# Side-chain replacements in a nanobody against a DUF2281 protein

The surface this nanobody covers is built mostly from helices, and it mixes nonpolar side chains with acidic and basic ones. It belongs to the target, a DUF2281 domain-containing protein from the Bacteroidota/Chlorobiota group, and the sequence here may be a single domain of that protein. Every structure and binding outcome below comes from prediction, and none has been measured.

Target sequence: MTRAEQTRLFEDLAPLQVRMSPKDGETFAALLQRHKDEEELDAHSSERLRQLHSAYKPAKNRQELELLWQKIASGRKDVS

Starting nanobody: QVQLVESGGGLVQAGGSLRLSCAASGRYLSIYVFGWFRQAPGKEREFVAAIRWSGGSPYYADSVKGRFTISRDNAKNTVYLQMNSLKPEDTAVYYCAATTRYYGVRSPSTYDYWGQGTQVTVSS

Modelled complex:
């Protein structure tokens, strides 16, 4: 996957961390660290990132992400 | 990695204003949450405000809401804290911090990168 695509997937997923299962959260954290280290992800890692993006990406729009952000930032327990 | 350098602190009378700057350098800033924290002598580091680099509404601690404004300038890779109507209890060292964790953003332990801090002193 291109660097631009990789960056977009991480931007989409970062706000959704609170919704991830513990296992998916660990996978995401490891992939994110490689991204911050400026690594190009290999094919297996790219597929894992796409699988996470498919599983957790909201289908909608920026307004849904904004509402989630406000719940996260306020510390509200209901962040679904 | 991200490096953060604060500036703009100083001495100001109560009711006055200051603008703090946090110059950020590094890659992939768009995935980061940026926060301002403050620490007065003998107290624990306290959350002040947070903003996503990618955009969206800021979030503020109740003690500063309506008086402080956090913002960012994408062209300068800089996060700002505009502090108005300053009170003596706002006296503290102010820290800029950054994290890629979108949870617990009001906790200092969530943040991986910190600036050196800038002193703000508000005299009565």
């Amino acid at each position: 996957m291109t660097r631009a695509e990789q960056t977009r997937l991480f931007e989409d997923l970062a706000p959704l961390q609170v919704r991830m299962s513990p296992k998916d959260g660990e996978t995401f954290a490891a992939l994110l660290q490689r991204h911050k280290d400026e690594e190009e992800l290999d094919a297996h890692s790219s597929e894992r990132l796409r699988q996470l993006h498919s599983a957790y990406k909201p289908a909608k729009n920026r307004q849904e992400l904004e509402l989630l952000w406000q719940k996260i930032a306020s510390g509200r327990k209901d962040v679904s | 990695q991200v490096q953060l350098v604060e500036s703009g602190g100083g001495l100001v009378q109560a009711g006055g204003s200051l603008r703090l700057s946090c110059a950020a350098s590094g890659r992939y800033l768009s995935i980061y949450v940026f926060g301002w924290f403050r620490q007065a002598p003998g107290k624990e580091r306290e959350f002040v405000a947070a903003i996503r680099w990618s955009g969206g509404s800021p979030y503020y601690a109740d003690s500063v809401k309506g008086r402080f404004t956090i913002s960012r300038d994408n062209a300068k890779n800089t996060v700002y804290l505009q502090m108005n109507s300053l009170k003596p209890e706002d006296t503290a060292v102010y820290y800029c911090a950054a994290t890629t964790r979108y949870y617990g953003v009001r906790s200092p332990s969530t943040y991986d990168y910190w600036g050196q801090g800038t002193q703000v002193t508000v005299s009565s």

Residues are numbered sequentially along each chain, without an antibody numbering scheme. Target residues are marked as such, and all others belong to the binder, whose binding loops are CDR1, CDR2 and CDR3. Each design is made from, and compared with, the parent sequence, meaning the best one found up to that point.

## Design 1: R101L

Q: Does R101L make a stronger binder, a weaker binder or no change?

A: A much weaker binder, by prediction. R101 in CDR3 only grazes target Q17, yet with leucine there the model cannot place the nanobody reliably. So light a contact does not explain the loss. Arginine may help shape the loop or supply a useful charge.

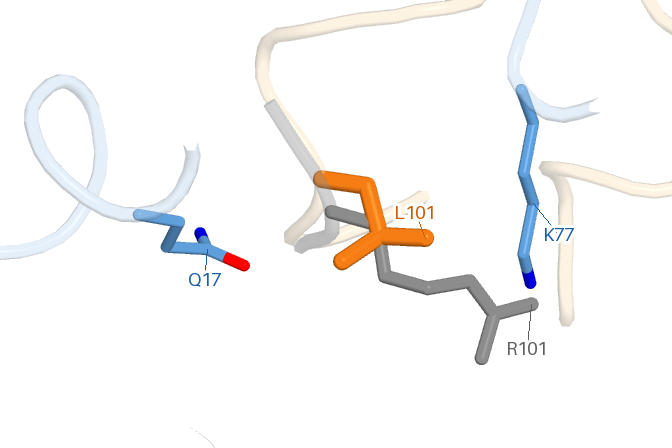
R101L beside target Q17 and K77, with the old side chain in gray, the new one in orange and target residues in blue. In every panel, a dashed line is a polar contact in that particular model; the discussion ignores those that don't recur across predictions.

## Design 2: I31L

Q: What's the binding verdict on I31L?

A: Favorable: stronger predicted binding. In CDR1, leucine rests against target F10 and E11, as isoleucine does. Nearby, Y28 gives up its hydrogen bond to target R3, but forms one to target E38 and packs against target K36. Leucine branches farther from the backbone than isoleucine, which may let the loop settle more comfortably. I31L joins the parent sequence.

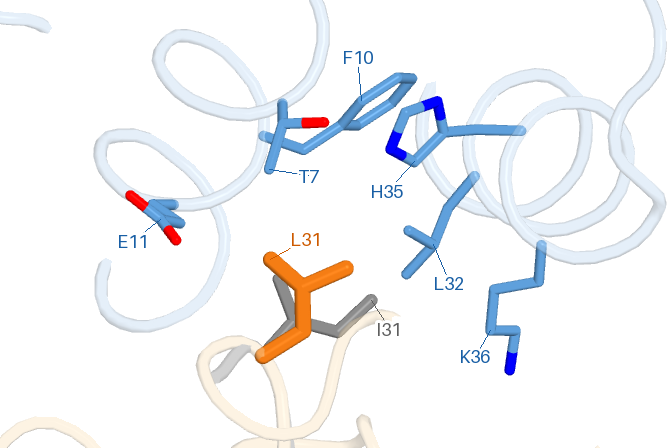
I31L among target T7, F10, E11, L32, H35 and K36.

## Design 3: S57R

Q: Does S57R undermine what the parent sequence already does well?

A: Yes, it severely undermines predicted binding. S57 in CDR2 hydrogen bonds to target E66 and makes backbone hydrogen bonds with target E66 and W69. Arginine keeps the backbone link to E66, but otherwise shifts to target Q70, and S30 loses its packing on target E11. No salt bridge forms despite the neighboring acid, so the long, charged side chain probably fits this spot poorly.

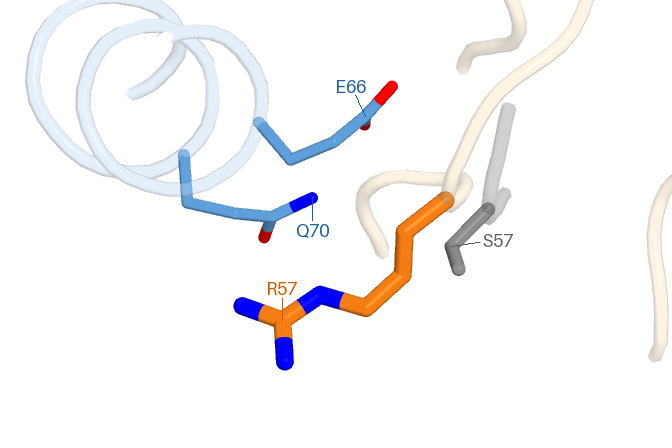
S57R with target E66 and Q70.

## Design 4: L31Y

Q: Would the L31Y variant outcompete the parent sequence for the target?

A: No, it is predicted to lose by a wide margin. Tyrosine keeps leucine's contact with target F10, but leaves target E11 for target A14 and L32. Y32 and S57 gain hydrogen bonds, while S30 loses its hold on target E11 and Y28 comes away from target H35. The ring seems too bulky to fit without displacing CDR1.

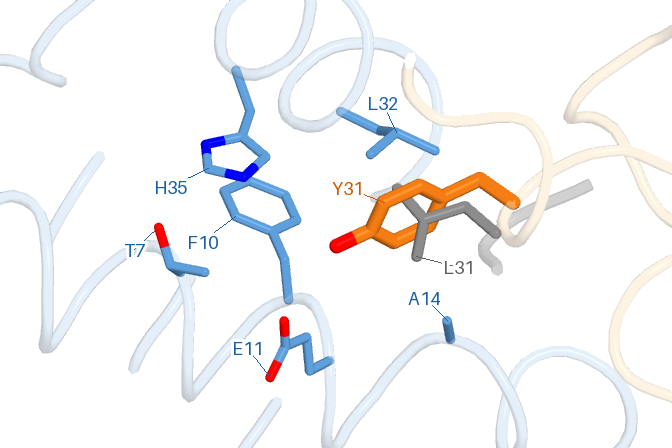
L31Y amid target T7, F10, E11, A14, L32 and H35.

## Design 5: Y28T/Y59Q

Q: Where does Y28T/Y59Q belong: stronger binder, weaker binder or no change?

A: Weaker binder, with a large predicted drop. In the parent sequence, Y28 in CDR1 lies against target H35, K36 and E38 and hydrogen bonds to E38, while Y59 in CDR2 covers target A73 and S74. With both rings replaced by smaller polar groups, no dependable pose emerges. Lost packing is a likely cause, but the two replacements cannot be judged separately.

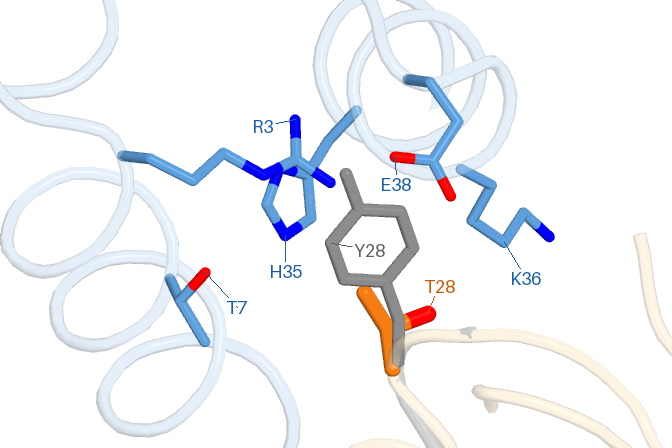
Y28T near target R3, T7, H35, K36 and E38.

## Design 6: P108A

Q: What's the verdict on binding for P108A?

A: Unfavorable: weaker binding is predicted. Neither proline nor alanine at this CDR3 position touches the target consistently. The only contact change is that Y28 now packs on target R3, which does not account for the decline. Proline restricts the backbone, so it may help hold CDR3 in a useful shape.

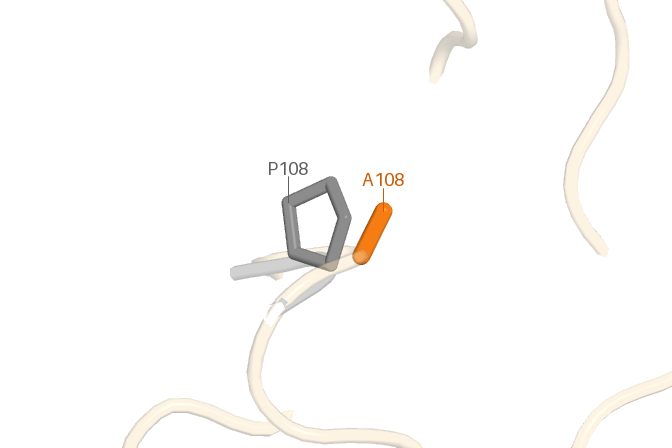
P108A, with no target residue close enough to be drawn.

## Design 7: R27W

Q: Does R27W undercut the parent sequence's hold on the target?

A: Yes, in the model it does. R27 in CDR1 forms a salt bridge with target E38. Tryptophan still packs against that glutamate and hydrogen bonds to it, but has no charge to pair with it. Y28 trades its hydrogen bond with target E38 for one with target R3, and R52 loses its salt bridge to target E66 while meeting target L65. A positive side chain appears to suit position 27 better.

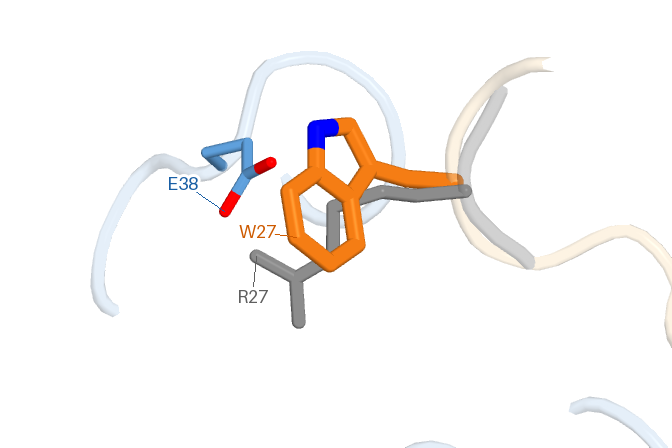
R27W next to target E38.

## Design 8: Y59I

Q: Would Y59I beat the parent sequence in a contest for the target?

A: No, it would be expected to lose badly. Y59 spans target A73 and S74, whereas isoleucine packs on target W69 and A73 and no longer reaches S74. R106 in CDR3 also loses its hydrogen bond to the backbone of target S74. Nonpolar character alone seems insufficient, and tyrosine's length and flat shape may be what secure the end of this helix.

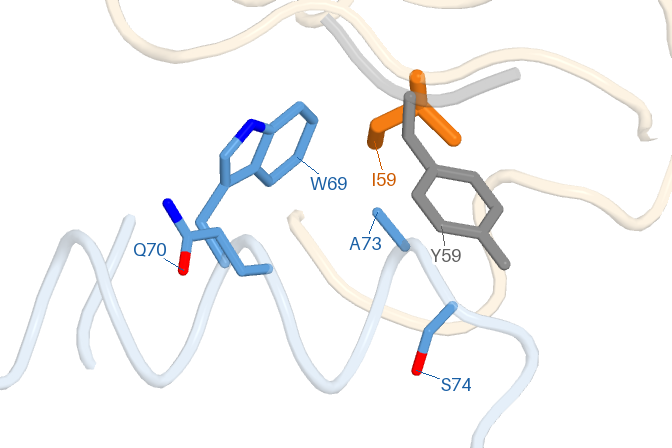
Y59I alongside target W69, Q70, A73 and S74.

## Design 9: Y59W

Q: Is Y59W a stronger binder, a weaker binder or much the same?

A: A far weaker binder, as computed. Tryptophan keeps an aromatic ring where tyrosine meets target A73 and S74, but the complex has no trustworthy pose. Its wider ring may not fit, and it lacks the hydroxyl. Taken with Y59I, this suggests a site quite specific for tyrosine.

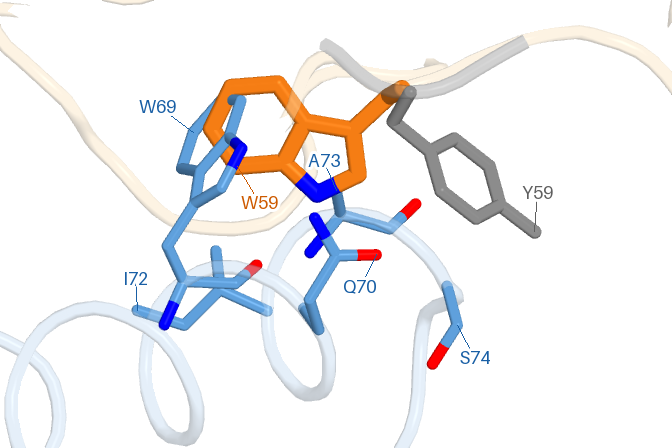
Y59W laid onto the earlier design's pose, with target W69, Q70, I72, A73 and S74.

## Design 10: Y102R

Q: What's the binding call on Y102R?

A: Unfavorable: much weaker predicted binding. Y102 in CDR3 lies on target A14 and P15, small nonpolar residues that offer a good platform for a ring. With arginine, the model settles on no convincing arrangement. A flexible, charged side chain is probably a poor cover for that patch.

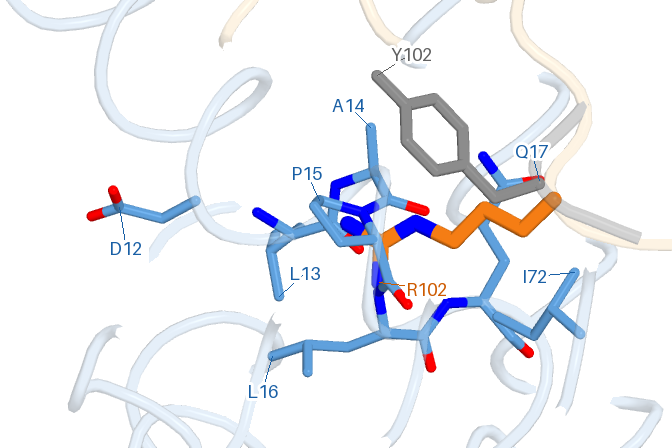
Y102R laid onto the earlier design's pose, near target A14, P15, Q17 and I72.

## Design 11: Y32K

Q: Does Y32K undermine the parent sequence's interface?

A: Yes, the predicted damage is large. Y32 in CDR1 only brushes target K36, but the lysine variant cannot be positioned with confidence. The original contact is too slight to explain this. The ring may support the binder's own loops, or the new positive charge may be repelled by target K36.

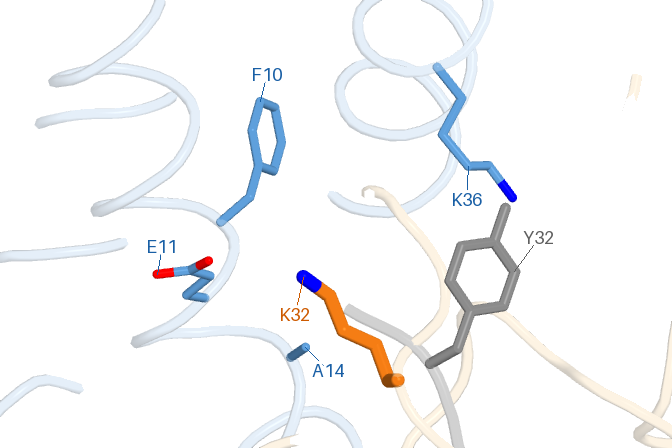
Y32K laid onto the earlier design's pose, with target F10, E11, A14 and K36.

## Design 12: R52M

Q: Would the R52M variant outcompete the parent sequence?

A: Yes, the prediction is that it would. R52 in CDR2 forms a salt bridge with target E66 and packs on target W69. Methionine gives up the bridge, keeps W69 and adds target L65, while R106 stops packing on target A73. A flexible nonpolar chain plausibly suits this leucine and tryptophan surface, without the cost of partly burying a charge. R52M is carried forward with I31L.

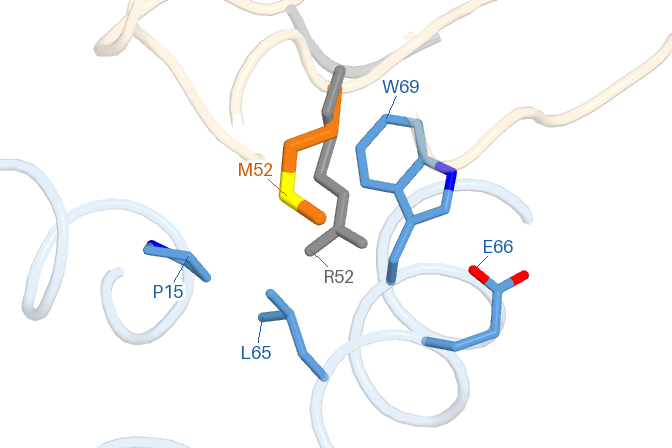
R52M with target P15, L65, E66 and W69.

## Design 13: T100W

Q: Which bin does T100W fall into: stronger binder, weaker binder or no change?

A: Weaker binder, according to the model. T100 in CDR3 packs against target L32 and K36, hydrogen bonds to K36 and makes a backbone hydrogen bond with target Q17. Tryptophan retains the backbone bond and packs on target Q17, A29 and L32, but loses K36 altogether. The added bulk apparently does not repay the loss of a small polar partner for that lysine.

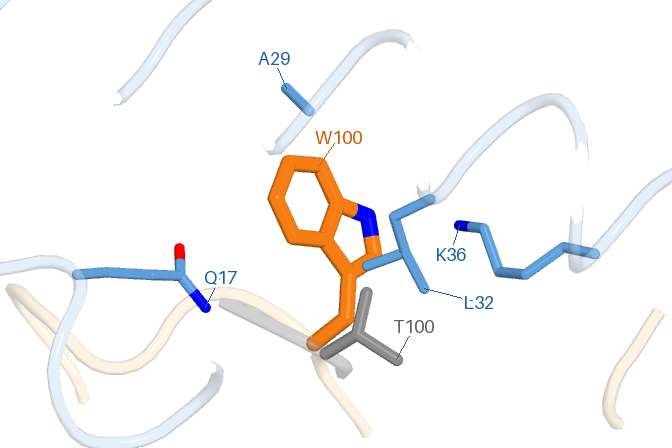
T100W among target Q17, A29, L32 and K36.

## Design 14: Y28P/Y103D

Q: What's the binding verdict on Y28P/Y103D?

A: Unfavorable: predicted binding falls sharply. At this stage Y28 packs against target R3, H35, K36 and E38, with hydrogen bonds to R3 and E38. Proline keeps only a faint touch on target H35, and R27 stops packing on target E38. In CDR3, Y103 rests on target Q17, whereas aspartate meets the nonpolar target V18, and Y102 gains contact with target W69. The stripped CDR1 contacts and the misplaced charge could each contribute.

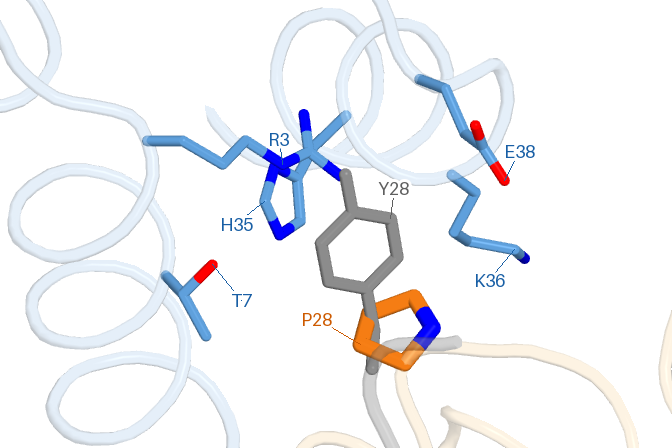
Y28P beside target R3, T7, H35, K36 and E38.

## Design 15: L31V/Y32I

Q: Does L31V/Y32I undermine what the parent sequence does well?

A: Yes, heavily so in the prediction. The parent's L31 packs on target F10 and E11, and its Y32 lightly touches target K36. The variant yields no reliable pose. Valine may be too short to fill leucine's place, and isoleucine may not supply the ring's support, but their effects are not separated here.

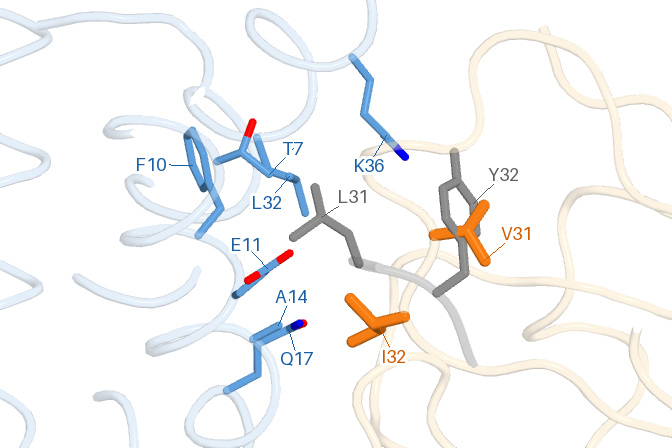
L31V/Y32I laid onto the earlier design's pose, near target F10, E11, A14, L32 and K36.

## Design 16: S57L/V105I

Q: Would S57L/V105I win out over the parent sequence for the target?

A: Yes, it is predicted to. Leucine at position 57 gives up serine's hydrogen bond to target E66, but packs across target L65, E66 and W69 and keeps the backbone hydrogen bond with W69. In CDR3, V105 contacts target A73, and the longer isoleucine reaches target W69 as well. M52 also gains target P15. Together the replacements appear to extend the nonpolar cover around the target's tryptophan, though neither can be credited alone. Both enter the parent sequence.

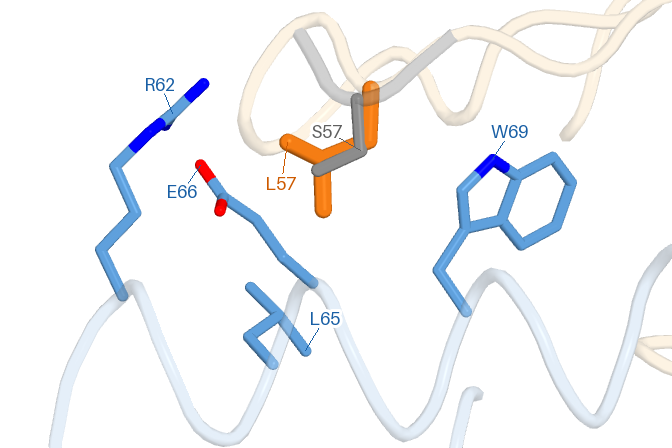
S57L with target R62, L65, E66 and W69.

## Design 17: A50K

Q: Does A50K sort as a stronger binder, a weaker binder or no change?

A: A much weaker binder, in the model. A50 in CDR2 sits against target W69, while lysine loses that contact and only skims target A73. Y102 gains target I72, but backbone hydrogen bonds disappear between P58 and target Q70, and between R106 and target S74. There is probably too little room for a long, charged chain beside the tryptophan.

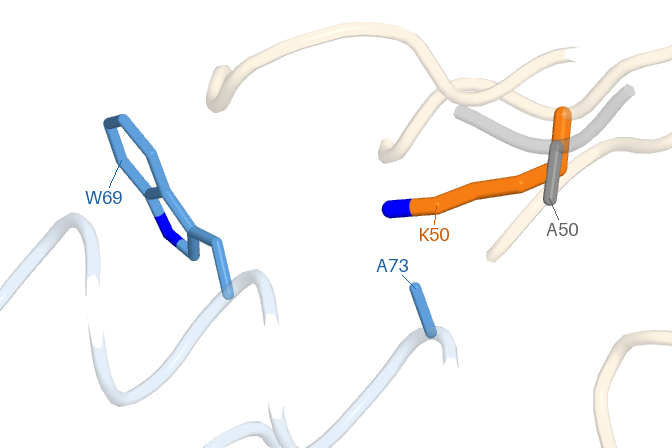
A50K next to target W69 and A73.

## Design 18: G55L/R101L

Q: What's the verdict on G55L/R101L?

A: Unfavorable: weaker computed binding. Leucine at position 55 in CDR2 preserves glycine's backbone hydrogen bond with target R62 and adds packing on target L65. However, M52 and L57 both lose L65, so the new leucine seems to displace its neighbors. Position 101 only grazes target Q17 before and after. Since R101L does badly alone in an earlier parent sequence, the decline cannot be pinned on G55L.

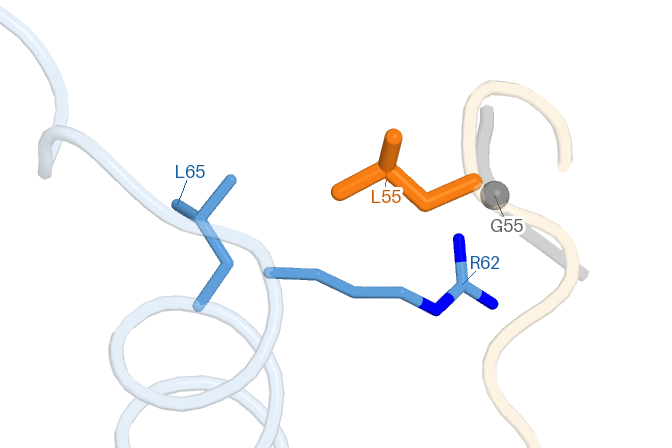
G55L near target R62 and L65.

## Design 19: V33W/L57H

Q: Does V33W/L57H erode the parent sequence's strengths?

A: Yes, predicted binding is far weaker. V33 in CDR1 and L57 in CDR2 both lie against target W69, and L57 also covers target L65 and E66. The variant has no dependable placement. Tryptophan may crowd the site and histidine may be too polar for it, and either could be responsible.

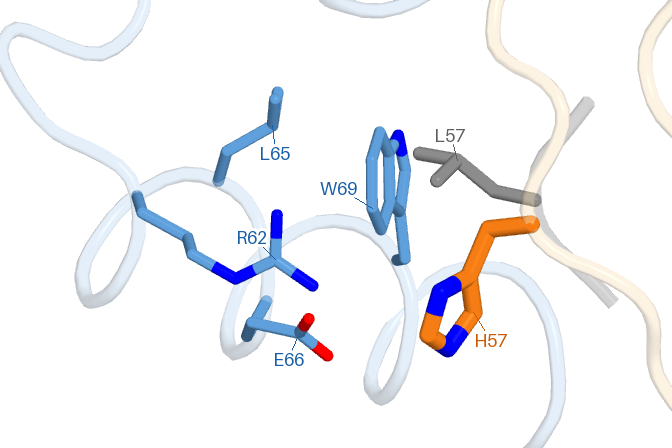
L57H with target R62, L65, E66 and W69.

## The resulting nanobody

The best sequence overall is design 16, which carries I31L/R52M/S57L/V105I. It is predicted to bind far better than the starting nanobody, and its interface is modelled with confidence.

Final sequence: QVQLVESGGGLVQAGGSLRLSCAASGRYLSLYVFGWFRQAPGKEREFVAAIMWSGGLPYYADSVKGRFTISRDNAKNTVYLQMNSLKPEDTAVYYCAATTRYYGIRSPSTYDYWGQGTQVTVSS

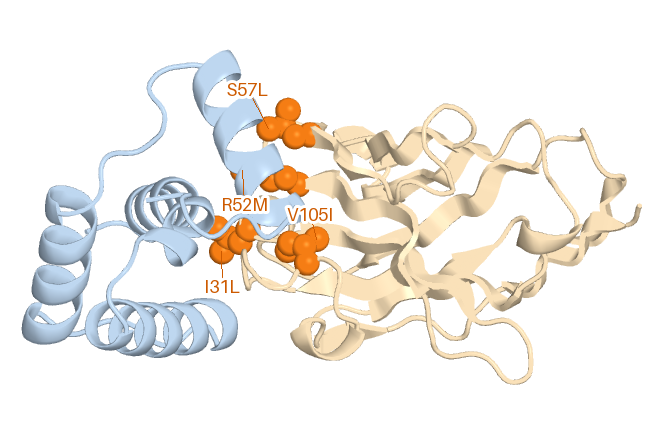
The whole final complex, with the target in pale blue, the binder in pale orange and the side chains that differ from the start as orange spheres.

## What this target wants from a binder

The predictions favor close nonpolar packing around target W69 and its neighbors L65 and A73. That means compact residues at binder positions 33 and 50, methionine at 52, and leucine at 57 together with isoleucine at 105. They also favor leucine at 31 against target F10, tyrosine at 59 across target A73 and S74, and tyrosine at 102 over target A14 and P15.

Elsewhere the favored contacts are more polar. R27 pairs its charge with target E38, and the small hydroxyl-bearing T100 meets target K36. Y28 offers both a ring and hydrogen bonds to the region around target H35 and E38, although it is only ever replaced alongside another residue.

The predictions argue against long positive side chains at 50, 57 and 102, and against larger rings at 31, 59 and 100. They also favor keeping Y32, R101 and P108, whose replacement lowers predicted binding even though they make little or no contact with the target.